# Designing a minibinder against a Sphingomonadaceae VOC domain protein

The chemical problem at this site was how to cover a surface of mixed character. Exposed glycines on two helices offered backbone but no side chains to grip, while hydrophobic patches lay among charged and polar groups that would need partners if buried. The target was a VOC domain-containing protein from Sphingomonadaceae, and the binder was a 72-residue miniprotein.

Target sequence: MQLNLLVLRAHNPERLAGFYTGLGLRFTPEKHGSGPLHMACDTGHGIFEIYPCSEAHTHTRGVRIGFAVTDLDGHCRQVESGFGRLVRAPQVTEWGRTATIEDPEGHVIDLTEID

Starting binder sequence: NVEEIELKEDASVEELIEIFKIVSDEMGYMGHFTLDYFIYLYQAGSDEEIIKELLRRNIKELMEEYKKRKSQ

In silico complex, binder last:
Amino acid sequence: MQLNLLVLRAHNPERLAGFYTGLGLRFTPEKHGSGPLHMACDTGHGIFEIYPCSEAHTHTRGVRIGFAVTDLDGHCRQVESGFGRLVRAPQVTEWGRTATIEDPEGHVIDLTEID
Amino acid sequence: NVEEIELKEDASVEELIEIFKIVSDEMGYMGHFTLDYFIYLYQAGSDEEIIKELLRRNIKELMEEYKKRKSQ
């Protein structure tokens, strides 16, 4: 069994997609049948999608996700200069150098530096 | 200047990008990711009608927030 899909529900899907695209992911607009316009990214290991909130699908604030990144300090600098928020600055932990950020929609993101 | 901006029905993607930049700069937003993302979508050849739809929505949201802040 493999995790192959992540869906976030956002107030502004394209703004959120822009934030993650600025961090190195690539989102494109998509529409499937009569469904809403949404943003999609193929991460190489699964699909990361951002859909608008609706009456049936409320905002995903409260989710926690993690990304492995090659330039932790660079990503944190971009967050501080953009719409995101740096929650915990880069520091050494038992899992290596990590930081915690919040995206423009309030989702909590752990970043772990890799080579 | 935000109060004077008119979103013409026939505005091009380039015109809407310029308007978005003006409004976001006035609001104090750096607009780094969002503006760059719209430019990226346009340069990558994404459907122009989709780009316009997204731009119009985001410009309207920023203008509404501008009016809200000014009235407080």

All structures and outcomes were computed, with each effect resting on how a predicted interface scored and none on measurement. Each mutant was made from the best design so far, called the reference, and compared with it.

## Helix 2 and the loop before it

The first mutation, Y37F, removed the hydroxyl from a binder tyrosine that lay against target A17, G18, T21, F27 and M39 and hydrogen-bonded to the backbone of F27. The predicted hold on the target was about the same, and the starting design remained the reference. The phenylalanine kept all the packing partners and added target E14, but lost the hydrogen bond. The ring therefore seemed to matter more than its hydroxyl.

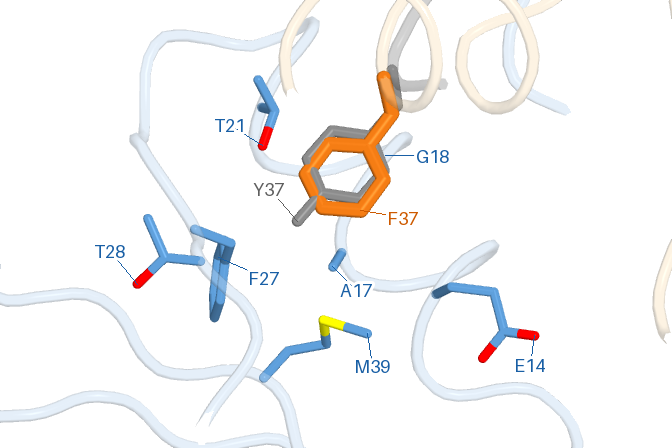
Y37F near target A17, G18, F27 and M39, with the old side chain gray, the new one orange and target residues blue. These views use one predicted model apiece and draw its polar contacts as dashes; the description keeps to bonds found in a majority of the models.

F33L replaced a binder ring that rested on target G18, F19, G22, Q78 and G82. In the model, binding moved upward, and this mutant became the reference. The leucine touched target G22, Q78, S81 and G82, and the backbones of binder G31, H32 and L33 all formed hydrogen bonds with the backbone of target S81. Binder M30 took over from Y29 against target F83, while binder Y37 lost target T21 and M39. The smaller side chain probably let the loop settle close enough for main-chain pairing.

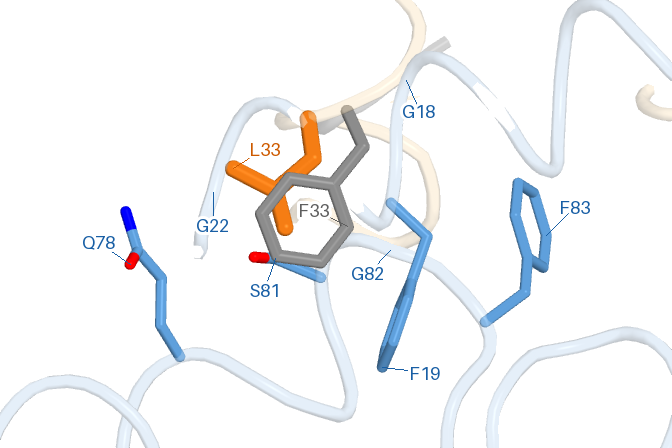
F33L among target G18, G22, Q78, S81 and G82.

G31L put a side chain on the binder's loop glycine, whose backbone bonded to target S81. Set against the reference, its predicted binding was far inferior. The leucine reached target F83, but all three backbone bonds to S81 disappeared. Glycine can adopt conformations that are costly for other residues, and the loop may have needed one of them.

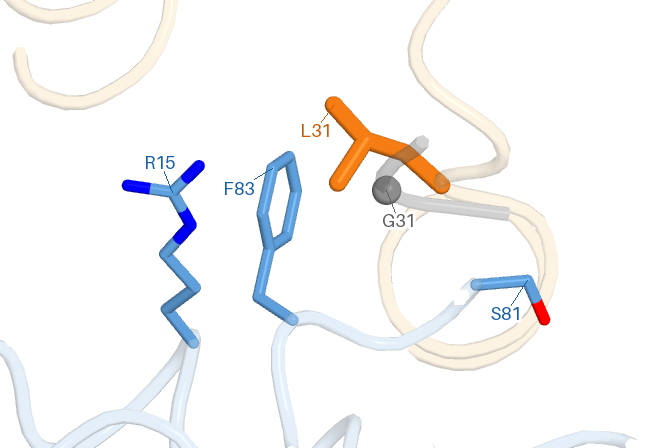
G31L near target R15, S81 and F83.

## The polar patch and the helix faces

R57Y changed a binder arginine on helix 3 that made a salt bridge with target E14 and a hydrogen bond to target N12. For this mutant, predicted binding was much lower. The model could not place the binder reliably, so there were no new contacts to read. Losing the positive charge opposite E14 was a plausible cause.

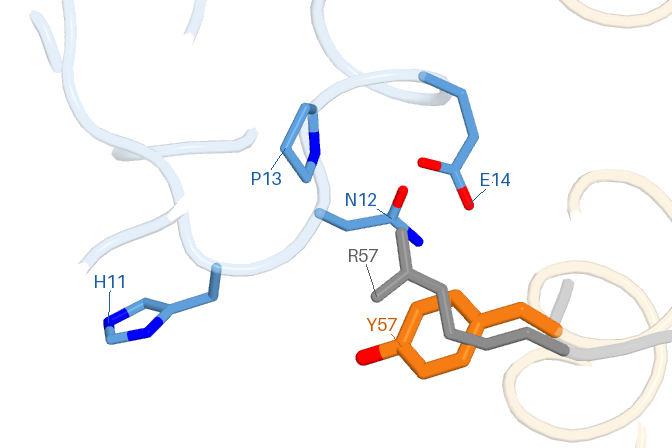
R57Y laid onto the earlier design's pose, beside target N12 and E14.

The next mutant combined L33V and Y37N. Binder L33 had sat against target G22, Q78, S81 and G82, and binder Y37 against target E14, A17, G18 and F27. Predicted affinity went down sharply, with no trustworthy binding mode. Both mutations shortened side chains that covered the target's helices, but their separate costs could not be told apart.

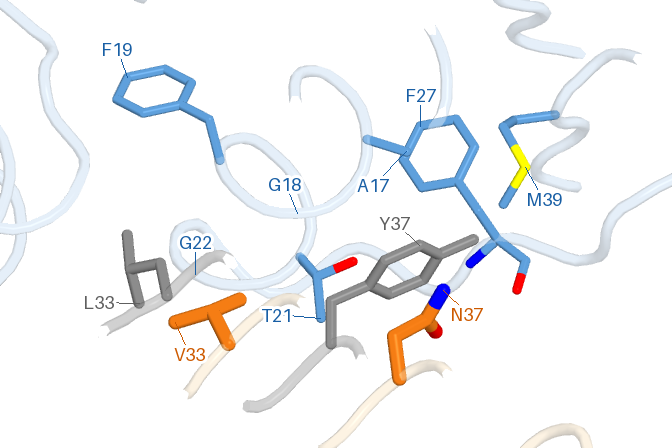
Y37N and L33V near target A17, G18, G22 and F27.

T34S and L62V trimmed two binder residues: T34 only grazed target R15, S81 and F83, and L62 leaned on F83. This mutant was expected to bind far less avidly than the reference. Its placement was uncertain, and the few original contacts did not explain so large a loss.

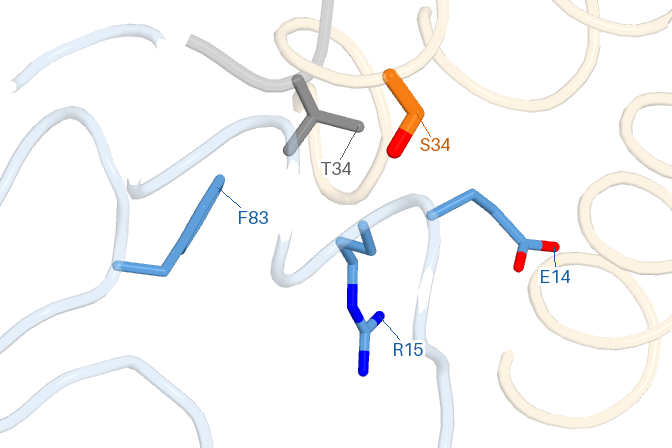
T34S near target E14, R15 and F83.

L33F and N58L restored the original ring in place of the binder leucine beside target S81 and G82, and removed a binder asparagine that hydrogen-bonded to target N12 and E14. The modelled hold became much looser, and no dependable pose emerged. Phenylalanine had already fared worse than leucine at position 33. A leucine at 58 may have added to the loss by leaving polar target groups unpartnered.

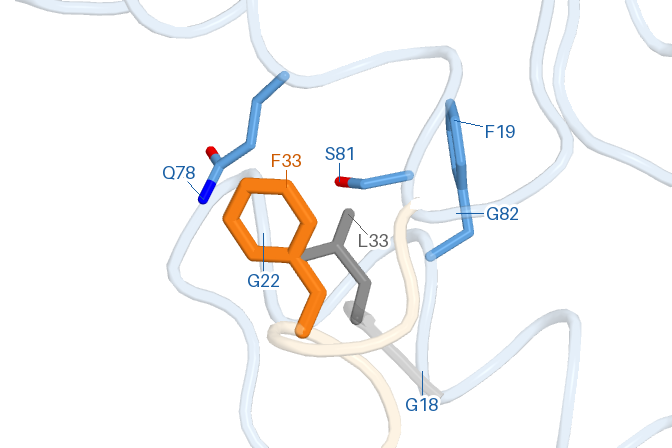
L33F laid onto the earlier design's pose, near target G18, G22, S81 and G82.

L41F enlarged a binder leucine that touched target P29. Computed binding moved steeply downward, and the complex had no well-defined arrangement. Aromatic rings often stack well on proline, but this position may have lacked room for one.

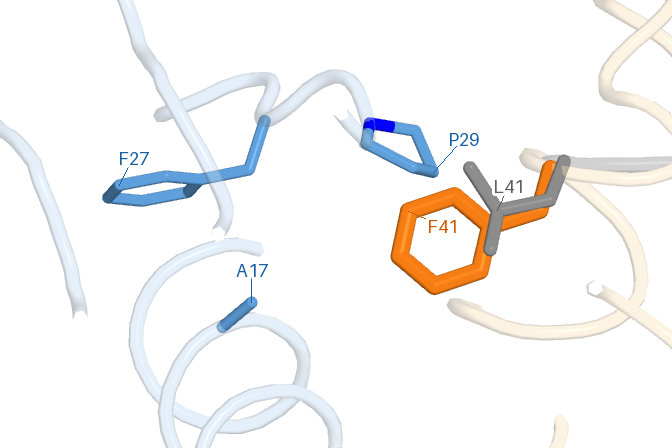
L41F laid onto the earlier design's pose, near target A17, F27 and P29.

Y37I replaced the binder tyrosine that covered target E14, A17, G18 and F27 and bonded to the F27 backbone. Compared with the reference, predicted binding was far poorer, and the binder could not be docked with confidence. Since phenylalanine had been tolerated in the starting design, the lost hydroxyl was an unlikely explanation. A flat ring probably lay across the alanine and glycine in a way that short, branched isoleucine could not.

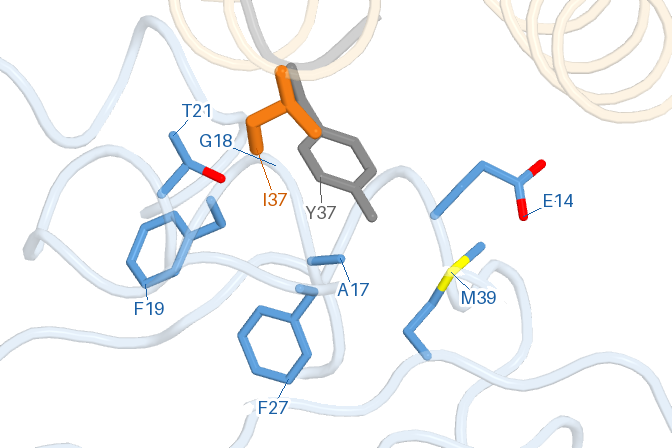
Y37I laid onto the earlier design's pose, near target A17, G18, F27 and M39.

I50F and L54Y introduced two aromatics on the binder's helix 3, where I50 had contacted target P29 and L37, and L54 had contacted target E14 and L37. For the pair, modelled binding was much lower, with no reliable pose. Crowding was a reasonable guess, though either ring could have been responsible.

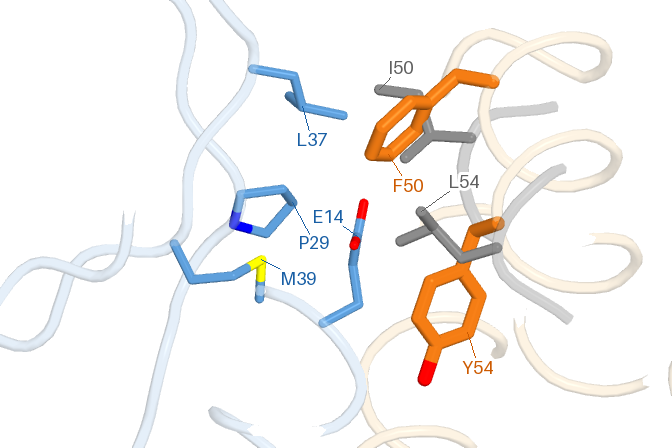
I50F and L54Y near target E14, P29, L37 and M39.

## The S81 edge and the P29 patch

L33E placed a carboxylate where the binder leucine had met target G22, Q78, S81 and G82. Predicted affinity fell a long way. The glutamate kept its contact and backbone bond with S81 but left the other three residues. Farther away, some contacts formed and others broke, including that of binder Y40 with target R26. This largely uncharged surface probably offered little to repay the cost of stripping water from an acid.

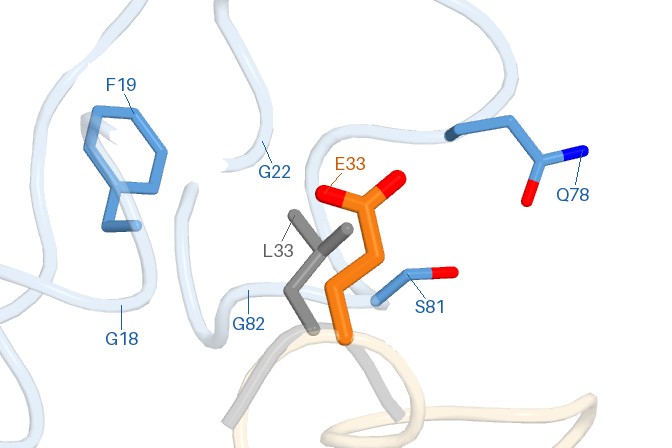
L33E among target G22, Q78, S81 and G82.

H32F and L54I changed a binder histidine whose backbone bonded to target S81 and a binder leucine that touched target E14 and L37. The mutant was predicted to bind much less avidly than the reference. Without a credible pose, a disturbed loop could not be distinguished from a poor fit of isoleucine on helix 3.

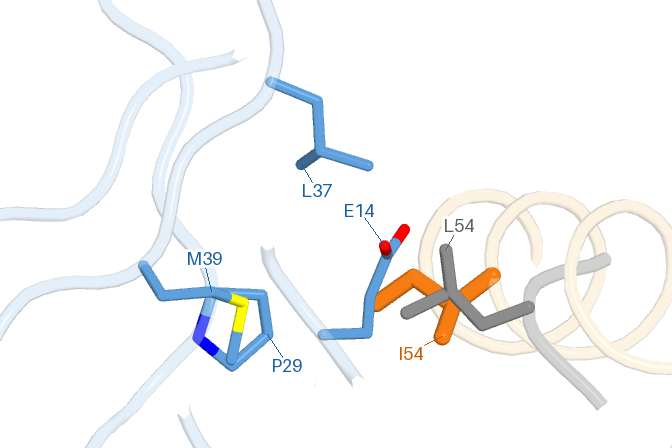
L54I near target E14, P29, L37 and M39.

L33M and Y40L exchanged the binder leucine against target G22, Q78, S81 and G82 for methionine, and removed the binder ring against target R26. The predicted grip was far looser, and the binding mode was unresolved. Tyrosine can lie favorably along an arginine, so that loss may have mattered, but neither mutation was tested alone.

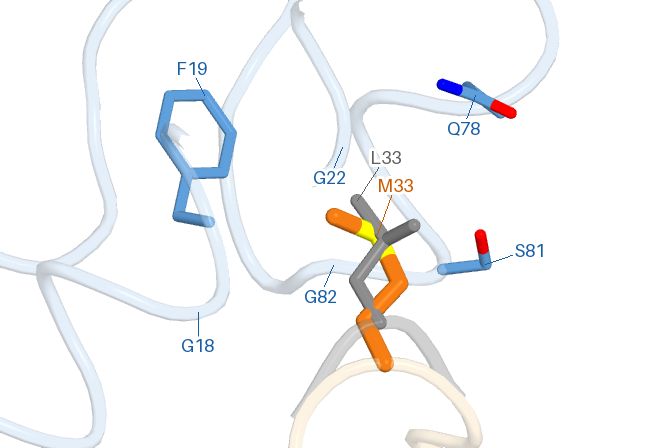
L33M near target G22, Q78, S81 and G82.

L54M and R57K altered neighbors on the binder's helix 3. L54 had touched target E14 and L37, while R57 had paired with target E14 and N12. According to the model, binding moved upward, and both mutations entered the reference. The methionine contacted target E14, P29 and M39, and the lysine kept the E14 salt bridge without the N12 bond. Binder F38 also regained contact with target E14. A flexible, unbranched chain may have fitted the hydrophobic patch better while the charge pair survived, although the gain could be assigned only to the two mutations together.

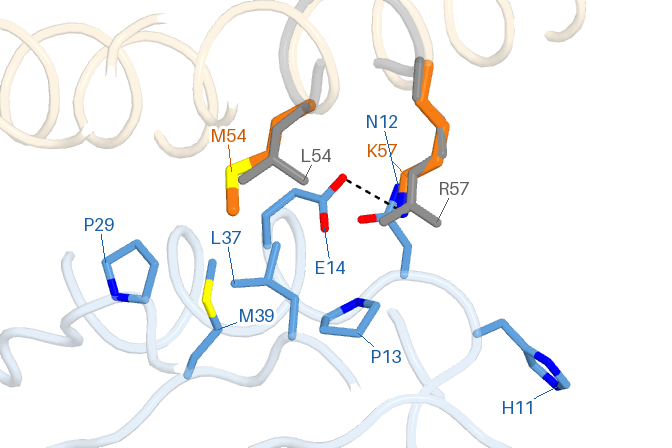
L54M and R57K near target N12, E14, P29, L37 and M39.

## Around target F83

L62A cut back the binder leucine that rested on target F83. Against the new reference, its computed binding was far inferior. The alanine made no lasting target contact, and although binder Y29 returned to F83, the backbone bonds from binder residues 31 to 33 to target S81 all vanished. The leucine may thus have helped to position the loop, which would also fit the earlier result with T34S and L62V.

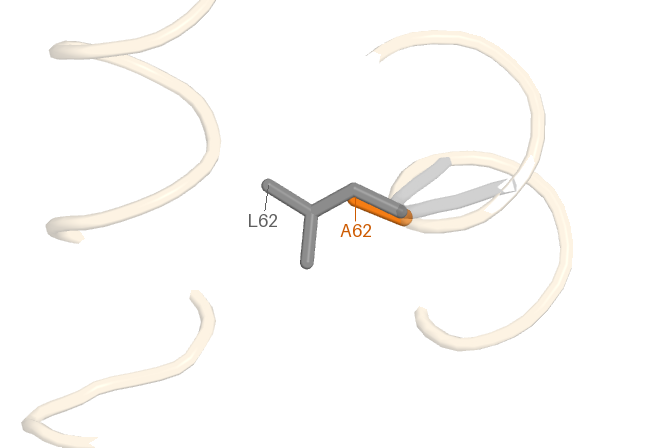
L62A with the old binder laid onto the new pose, and no target residue close enough to be drawn.

H32D put an acid in place of the binder histidine whose backbone bonded to target S81. For this mutant, predicted binding was higher, and it became the reference. D32 lay against target F83, as did binder Y29, and binder M30 moved from F83 to a backbone hydrogen bond with S81. Binder residues 31 and 32 gave up their S81 bonds, whereas L33 kept its own but left target G22. These exchanges did not clearly explain the gain. Aspartate often stabilizes the start of a helix, and it may have done so for helix 2.

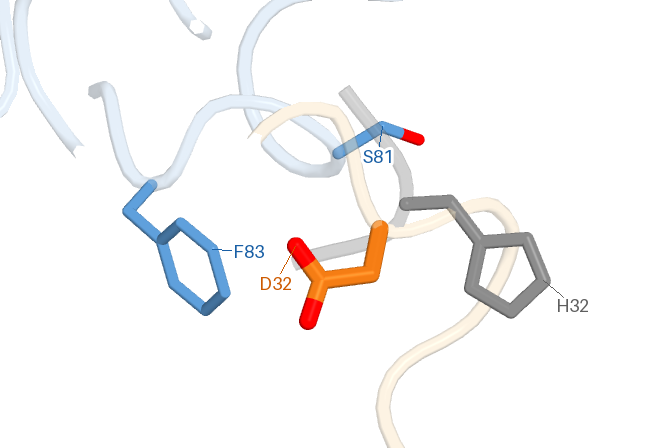
H32D beside target S81 and F83.

L33N substituted a polar side chain of similar size for the binder leucine, which now touched target Q78, S81 and G82. Predicted affinity went down. The asparagine kept S81, G82 and the backbone bond, but exchanged Q78 for target G18, and binder G31 replaced M30 as a partner of S81. As with glutamate, the result suggested that this spot preferred a nonpolar side chain.

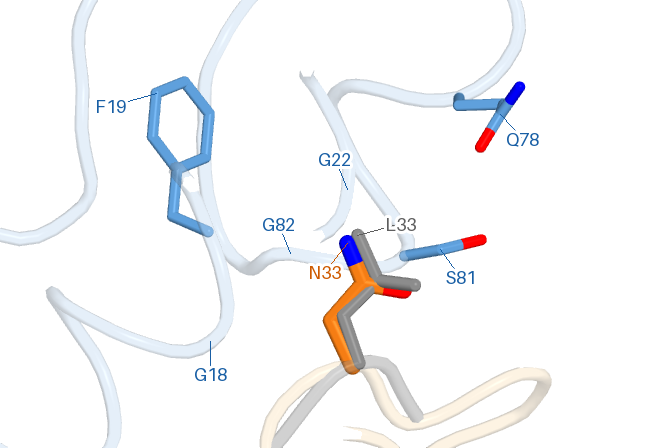
L33N among target G18, Q78, S81 and G82.

Y29F and L33F removed the hydroxyl from the binder tyrosine on target F83 and put a ring back in place of the leucine on target Q78, S81 and G82. The mutant was expected to bind far less avidly than the reference. F29 still touched F83, and F33 covered target G18, G22, S81 and G82 with the backbone bond intact. However, F33 missed Q78, and a salt bridge between binder E65 and target R15 was lost. The result agreed with the earlier preference for leucine at 33, though Y29F may have contributed.

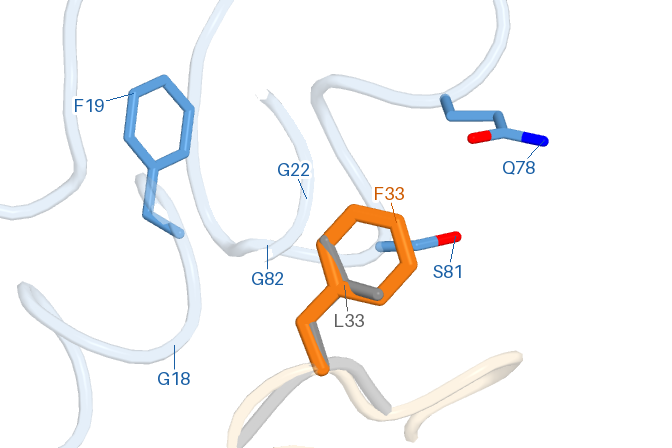
L33F among target G18, G22, Q78, S81 and G82.

## What the site asked of a binder

The best design carried H32D, F33L, L54M and R57K. Its predicted binding was far better than that of the starting design, and its interface was modelled with confidence.

Final binder sequence: NVEEIELKEDASVEELIEIFKIVSDEMGYMGDLTLDYFIYLYQAGSDEEIIKEMLRKNIKELMEEYKKRKSQ

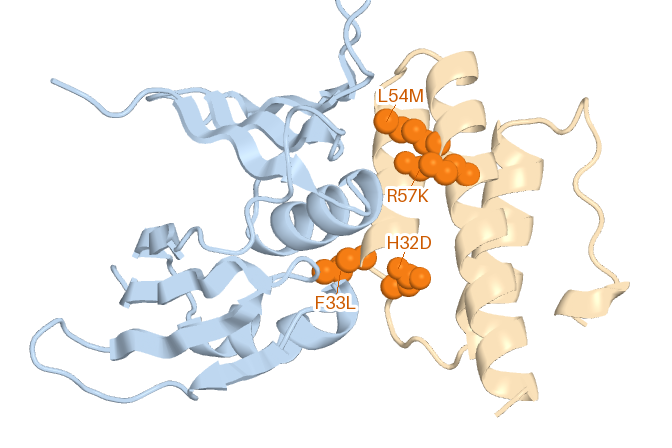
The final complex, with the target pale blue, the binder pale orange and the side chains that differ from the start shown as orange spheres.

The predictions favored a binder loop that paired its backbone with target S81, with glycine at 31, aspartate at 32 and leucine at 33 against target Q78 and G82. Leucine at binder position 62 was worth keeping, perhaps as support, since it no longer showed a target contact in the final model. Binder position 37 called for an aromatic ring over target A17, G18 and F27. Around target P29, L37 and M39, the preferred binder set was aliphatic: L41, I50 and M54. Target E14 was best met by a positive charge at 57, while binder N58 and E61 bonded to target N12 and binder E65 paired with target R15, though those last three were not tested individually.

The predictions argued against bulk at binder positions 31 and 41, polar or aromatic side chains at 33, loss of the ring at 37, loss of the charge at 57 and truncation at 62. Aromatics at 50 and 54 were disfavored as a pair.